Side-chain substitutions in a minibinder against an Aquificales protein

The target is an organic solvent tolerance-like N-terminal domain-containing protein from Aquificales. Its sequence, which may represent a single domain, is: MAKSLLMVVLLLTSFLYAQTESNEKNKVPIVIEADSFEYDNKQKIAVYKDNVIVRKGDFTLWSNLMRVYFDENSKIKEIIAEGNVKFEKGLYKGKANKGIYNANKEIIRLIGNAMVKKKSNILEGDEIIYYMKEDKAVVIGKNKKVRTIIVPEEMNKKNKGKGK

The site consists mostly of β-strands, with aliphatic and aromatic side chains lying among charged ones. The starting binder is a helical protein of 65 residues: SMSIIMIILVLMLLAMALTPPNSPAGKRLRRRAYRFLKRNPGEDSEELKKELEENYPDEFKEVNQ

Predicted starting complex, target first:
Amino acid sequence: MAKSLLMVVLLLTSFLYAQTESNEKNKVPIVIEADSFEYDNKQKIAVYKDNVIVRKGDFTLWSNLMRVYFDENSKIKEIIAEGNVKFEKGLYKGKANKGIYNANKEIIRLIGNAMVKKKSNILEGDEIIYYMKEDKAVVIGKNKKVRTIIVPEEMNKKNKGKGK
Amino acid sequence: SMSIIMIILVLMLLAMALTPPNSPAGKRLRRRAYRFLKRNPGEDSEELKKELEENYPDEFKEVNQ
């Protein structure tokens, strides 16, 4: 299992590395772990199955299944994570039943019981769509209303009334 | 408006994690993210802006003033 995981990481990083020509000094690798990995070179699809964990620095994503679709130049075209999708970076967290990253359209979709949050501030819906080109998020409530929970910034009791 | 900014930040972090860092798409995303953070000042925005500057110093040269 450890040897299979190491081979998967090496294969994926070589694809990602081949996509770069820029002079970058400090690169944090993307590491993907799963119980099993399959790559179909004819279809250009990488499949990570069961207990999928994606790490990049302090960002972590979990799912039951992940498919990475490559274009004809071995660039990532689409990533589909399925089953109990969760992700976090520090206090920033999110979840959905399914997540889709489309590189060409530069869109992320969180589908099914979608939620993103930081601390007590929560956005929920049936689907959340992020349009990266426009810095725009759209939340869809198909079977229920969209729900936003905003907790006002805790009263910062800065002791401004010192001596009063 | 504050909750929208936080949600965009969460989605932006997800996008940057999934996008190959040295790809043209990755560079475009970082440029747009940096611009968004500058236009929407706040504690969270400053923290994330500093993280981008630390991880990609050559892309954001005007930071060292």

All structures, and all verdicts on whether binding rises, falls or holds, are computed rather than measured. Every substitution is in the binder, and each mutant is made from and compared with the best design so far, called the template.

1. The predicted binding call for L13M with L14R is a loss. In the template's first helix, L13 rests against target K89 and Y92, and L14 against target F59, F87 and I108. The mutant cannot be placed reliably. Burying an arginine among nonpolar groups is a plausible cause, although L13M may contribute.

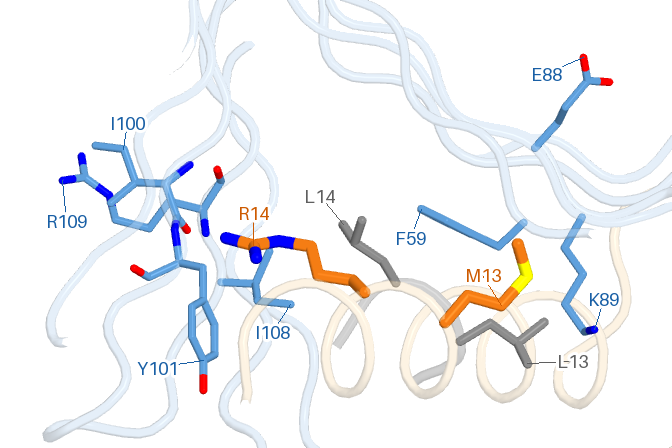
L14R and L13M, overlaid on the template's pose near target F59, K89 and I108, with old side chains gray, new ones orange and target residues blue. Dashes in these pictures mark polar contacts in a single prediction; the text counts only contacts that most of the models share.

2. L14F with M16L is predicted to make a tighter binder. F14 keeps target F87 and I108, gives up F59, and reaches L61, G99 and I100, suggesting that the ring fills this hydrophobic pocket more fully. Binder position 16 retains its backbone hydrogen bond to target K56. Elsewhere, binder L11 gains target I108, L110 and I129, while binder T19 loses its hydrogen bond to target Y101. Both substitutions enter the template.

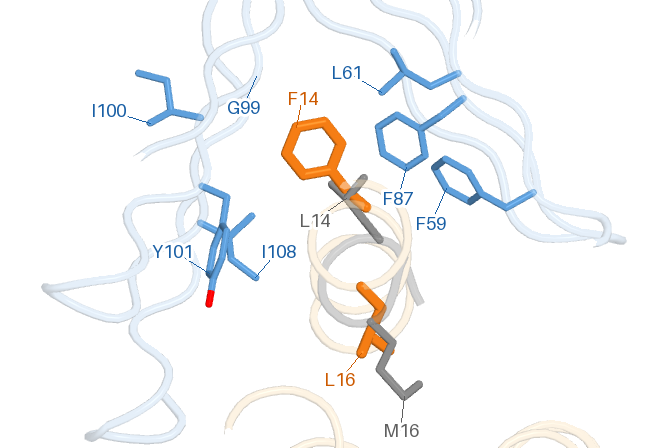
L14F and M16L, with target L61, F87, G99, I100 and I108.

3. The next change is M12Y with A25E, and the computed outcome is an improvement. Y12 keeps methionine's contact with target Y130 and adds M132. In the second helix, A25 only grazes target Y101 and A103, whereas E25 lies against target K75 and I76 and hydrogen-bonds to the I76 backbone. Either gain could matter, and both substitutions are kept.

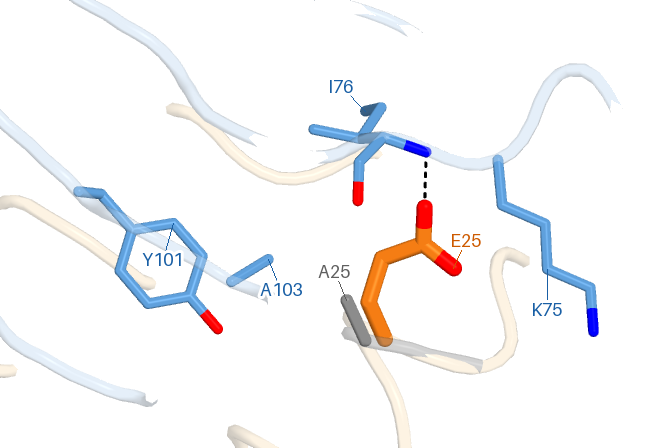
A25E, with target K75, I76, Y101 and A103.

4. The model suggests that F14A with E59I leaves affinity much lower than before. No dependable pose emerges. Replacing binder E59 removes a like charge near target E24, but any benefit is probably outweighed by taking the F14 ring out of its pocket. The template stands.

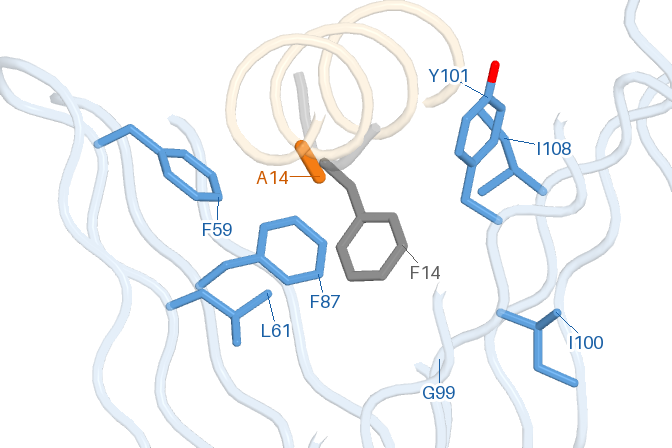
F14A, with target L61, F87, I100 and I108.

5. F14T with D44Y is expected to lower affinity sharply, and the mutant's placement is uncertain. Threonine is small and polar for the pocket that F14 fills. Binder D44 hydrogen-bonds to target Y92 and forms a salt bridge with target K118, which neutral tyrosine cannot do. Either substitution could be responsible, and neither is kept.

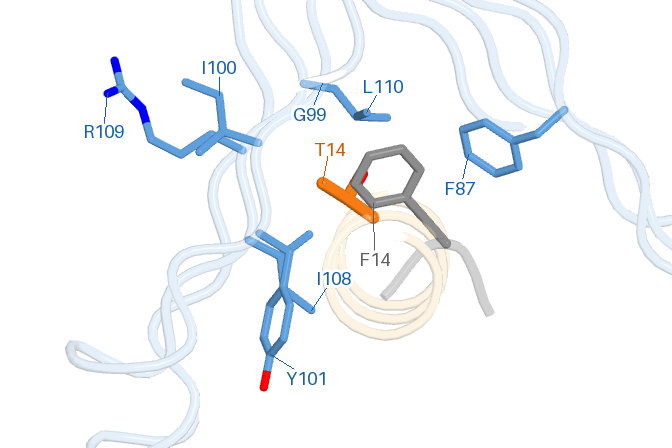
F14T, overlaid on the template's pose near target F87, G99, I100 and I108.

6. The predicted call for V10Y with E25G is a large loss, with no clear binding mode. Binder V10 fits among target F87, Y92 and V116, where tyrosine may be too bulky. Glycine removes the side chain that meets target K75 and I76, and may also loosen the second helix.

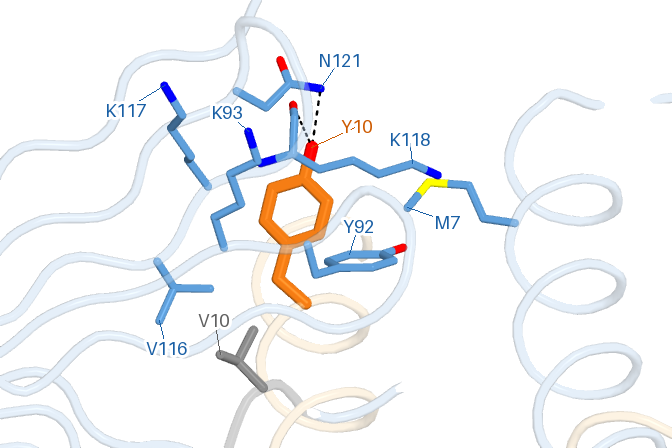
V10Y, with target Y92, V116 and K118.

7. S1Q with L29H is predicted to make a far looser binder, whose contacts cannot be assigned. Binder S1 has no lasting partner, whereas L29 lies against target Y101 and M132. A polar histidine on that hydrophobic patch is therefore the likelier cause.

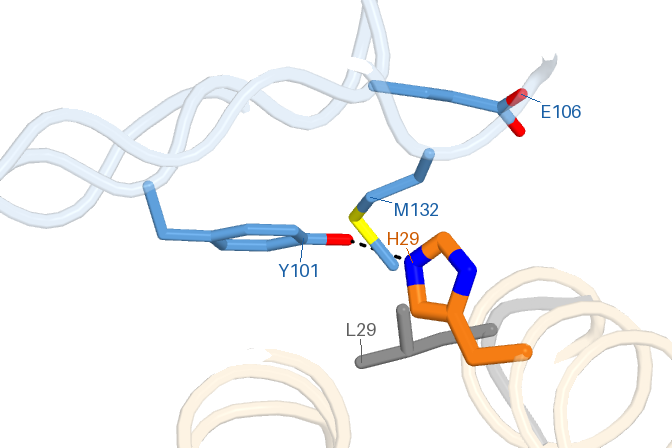
L29H, with target Y101, E106 and M132.

8. The binder receives A15P and L18S, and the computed outcome is a steep decline, without a reliable pose. In the template, A15 touches target Y101 and I108, and L18 touches target V54 and I79. Proline tends to break helices and serine offers little nonpolar surface, so both shape and packing may suffer.

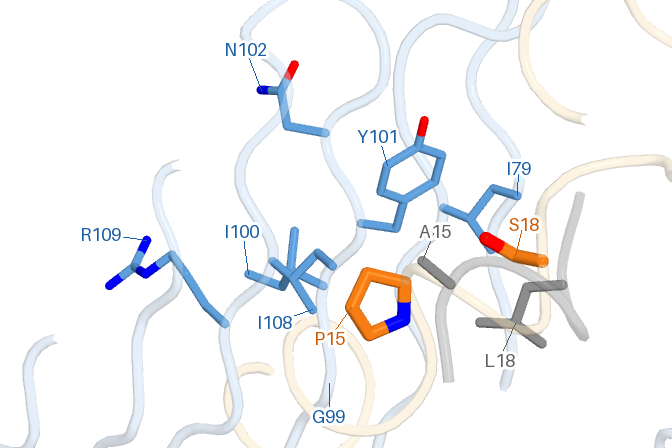
L18S and A15P, overlaid on the template's pose near target I79, Y101 and I108.

9. The model suggests that I5A with D58E leaves affinity lower than before. Neither original residue contacts the target steadily, and E58 only brushes target E24. Binder M6 and D44 lose packing with target K117 and K118 respectively, but binder I4 and I7 gain contacts. These shifts do not clearly explain the result, and the template is unchanged.

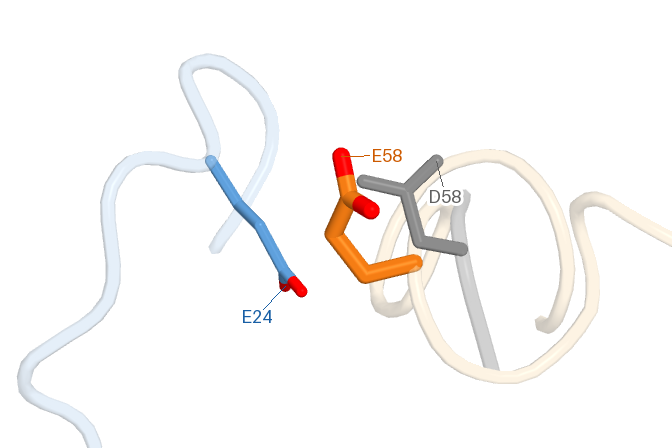
D58E, with target E24.

10. I4M with I7V is expected to raise affinity. V7 preserves isoleucine's contacts with target V116 and L123, while M4 trades packing on target A137 for glancing contact with L123, A137 and V139. Binder L9 and R28 gain packing with target Y92 and E106 respectively, so the benefit may be indirect. The pair is carried forward.

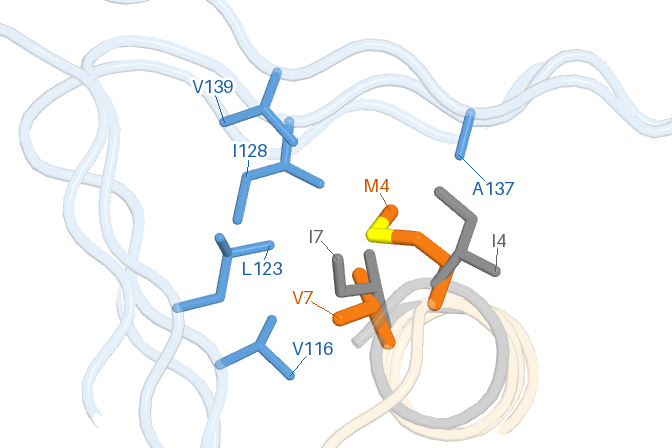
I7V and I4M, with target V116, L123, A137 and V139.

11. The predicted call for A15V with A17I is a large loss, and the mutant finds no convincing pose. Binder A15 faces target Y101 and I108, and A17 faces target F59. Larger, β-branched residues may crowd these close contacts, and they also favor a helix less than alanine does.

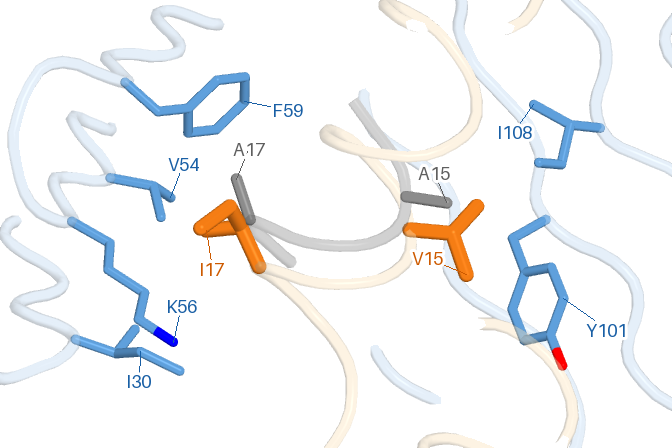
A17I and A15V, with target F59, Y101 and I108.

12. S3I with T19V is predicted to tighten binding. S3 has no steady partner in the template, but I3 reaches target T148. T19 only skims target I30, I79 and Y101, whereas V19 settles against Y101. With threonine's hydrogen bond already gone, exchanging its hydroxyl for a methyl plausibly costs little. Both substitutions join the template.

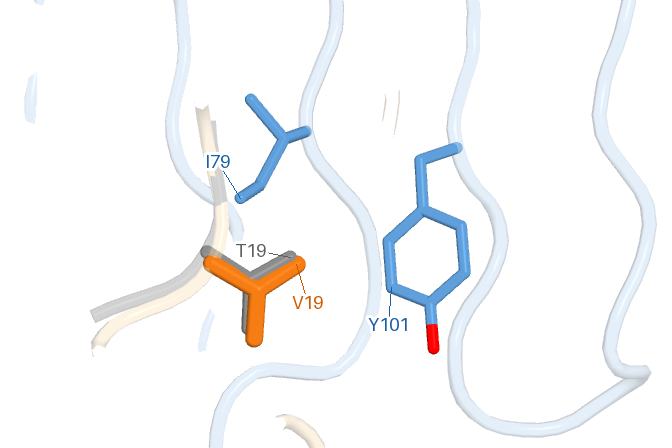
T19V, with target I79 and Y101.

13. The next change is L9Q with L13A, and the computed outcome is a steep decline. Q9 still lies against target Y92 and adds a hydrogen bond to it, but A13 scarcely reaches target K89 and Y92, which L13 covers. The new bond apparently cannot repay the lost hydrophobic surface.

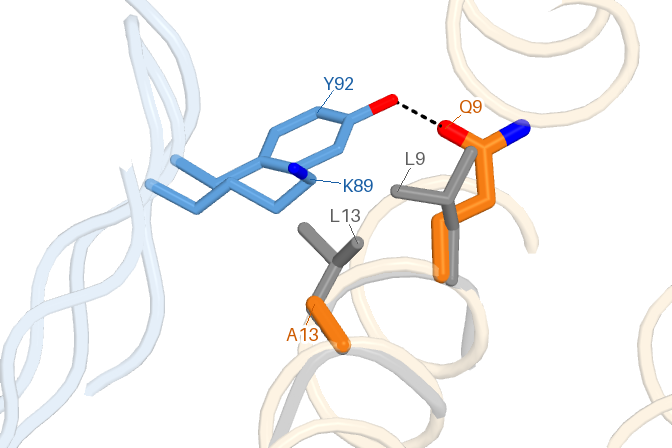
L13A and L9Q, with target K89 and Y92.

14. The model suggests that F14D with A15N leaves affinity far lower, with no trustworthy pose. Aspartate would bury a charge in the pocket lined by target L61, F87 and I108. Asparagine would put a larger, polar group where alanine meets target Y101 and I108.

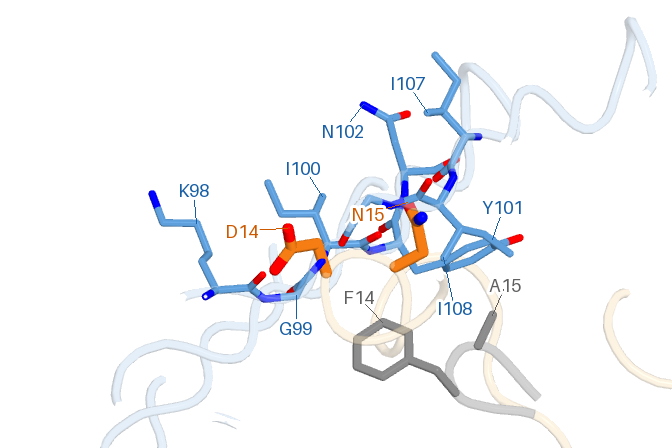
F14D and A15N, overlaid on the template's pose near target G99, I100, Y101 and I108.

15. I8Q with L18F is expected to lower affinity greatly. Binder I8 packs against target Y130 and A137, whereas Q8 only grazes target D135 and A137. F18 keeps target V54 and I79 and adds L61, yet binder L11, Y12 and F14 lose target I108, M132 and G99 respectively. The lost isoleucine, the larger ring or both may unseat the helix.

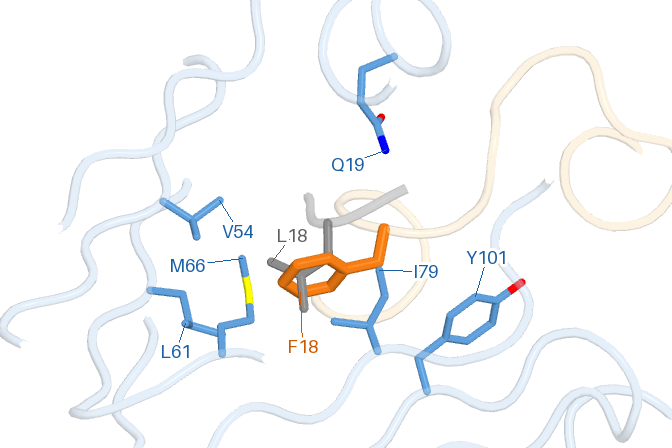
L18F, with target V54, L61 and I79.

16. The predicted call for Y12W with L16A is a large loss. W12 keeps target Y130 but loses M132, so tryptophan may fit less well than tyrosine. A16 makes a backbone hydrogen bond to target K56, which the template's L16 now hardly touches. However, binder M6 and L9 lose target Y92, and binder R28 loses its hydrogen bond to the target A103 backbone.

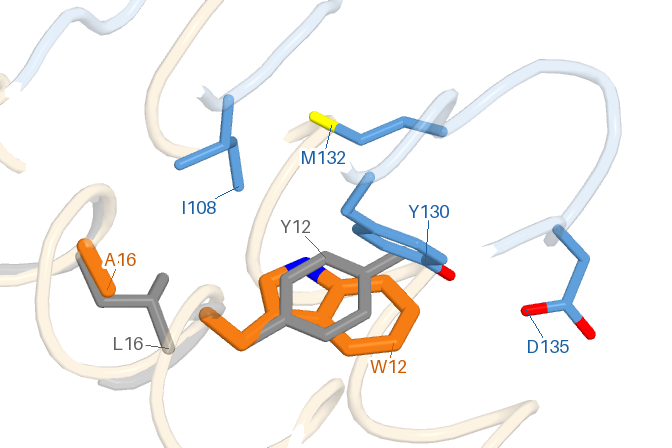
Y12W and L16A, with target Y130 and M132.

17. A17L with L18Y is predicted to make a far looser binder, whose position is unresolved. Leucine adds bulk where A17 meets target F59, and tyrosine brings a ring and a hydroxyl to where L18 meets target V54 and I79. Crowding is a reasonable inference, and neither substitution is kept.

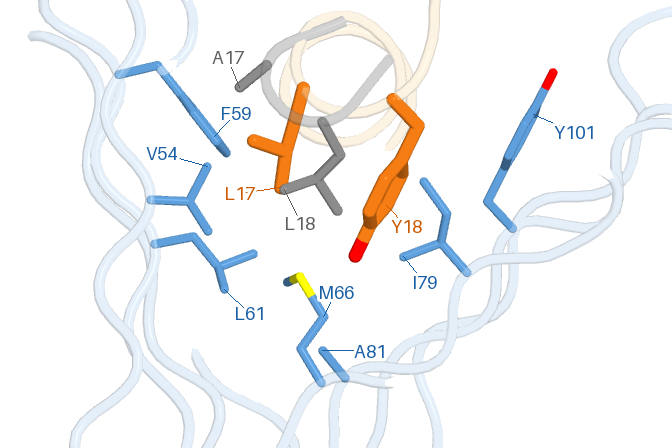
L18Y and A17L, with target V54, F59, L61 and I79.

The best design is mutant 12, which is predicted to bind far better than the starting binder. It carries S3I, I4M, I7V, M12Y, L14F, M16L, T19V and A25E: SMIMIMVILVLYLFALALVPPNSPEGKRLRRRAYRFLKRNPGEDSEELKKELEENYPDEFKEVNQ

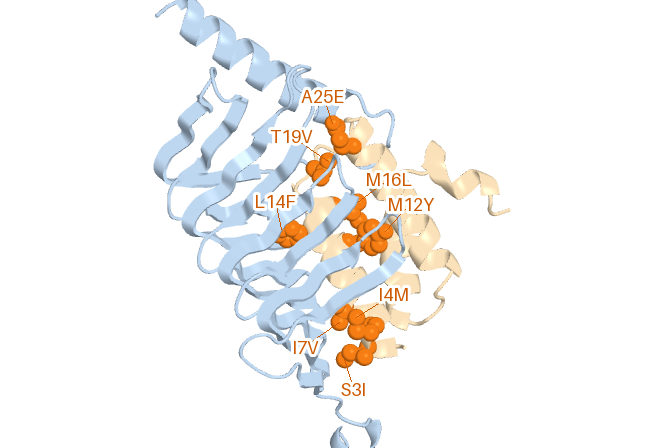
The final complex, with the target pale blue, the binder pale orange and side chains that differ from the start as orange spheres.

The predictions favor a hydrophobic first helix fitted closely to the target's strands, although paired substitutions leave each residue's share uncertain. At its center, binder position 14 is best served by phenylalanine. Around it, the favored binder has aliphatic residues at 3, 7 to 11, 13, 18 and 19, tyrosine at 12, and alanine at 15 and 17. Beyond that helix, binder L29 covers target Y101 and M132, and binder E25 bonds to the target I76 backbone. Salt bridges join binder R28 and R32 to target E106, R39 to target D135, D44 to target K118, and E51 to target K89.

The predictions disfavor small or charged residues at binder position 14, polar replacements at hydrophobic contacts, proline within the first helix, and added bulk at 10, 15, 17 or 18. Matching each side chain to the available space appears to matter as much as making it hydrophobic.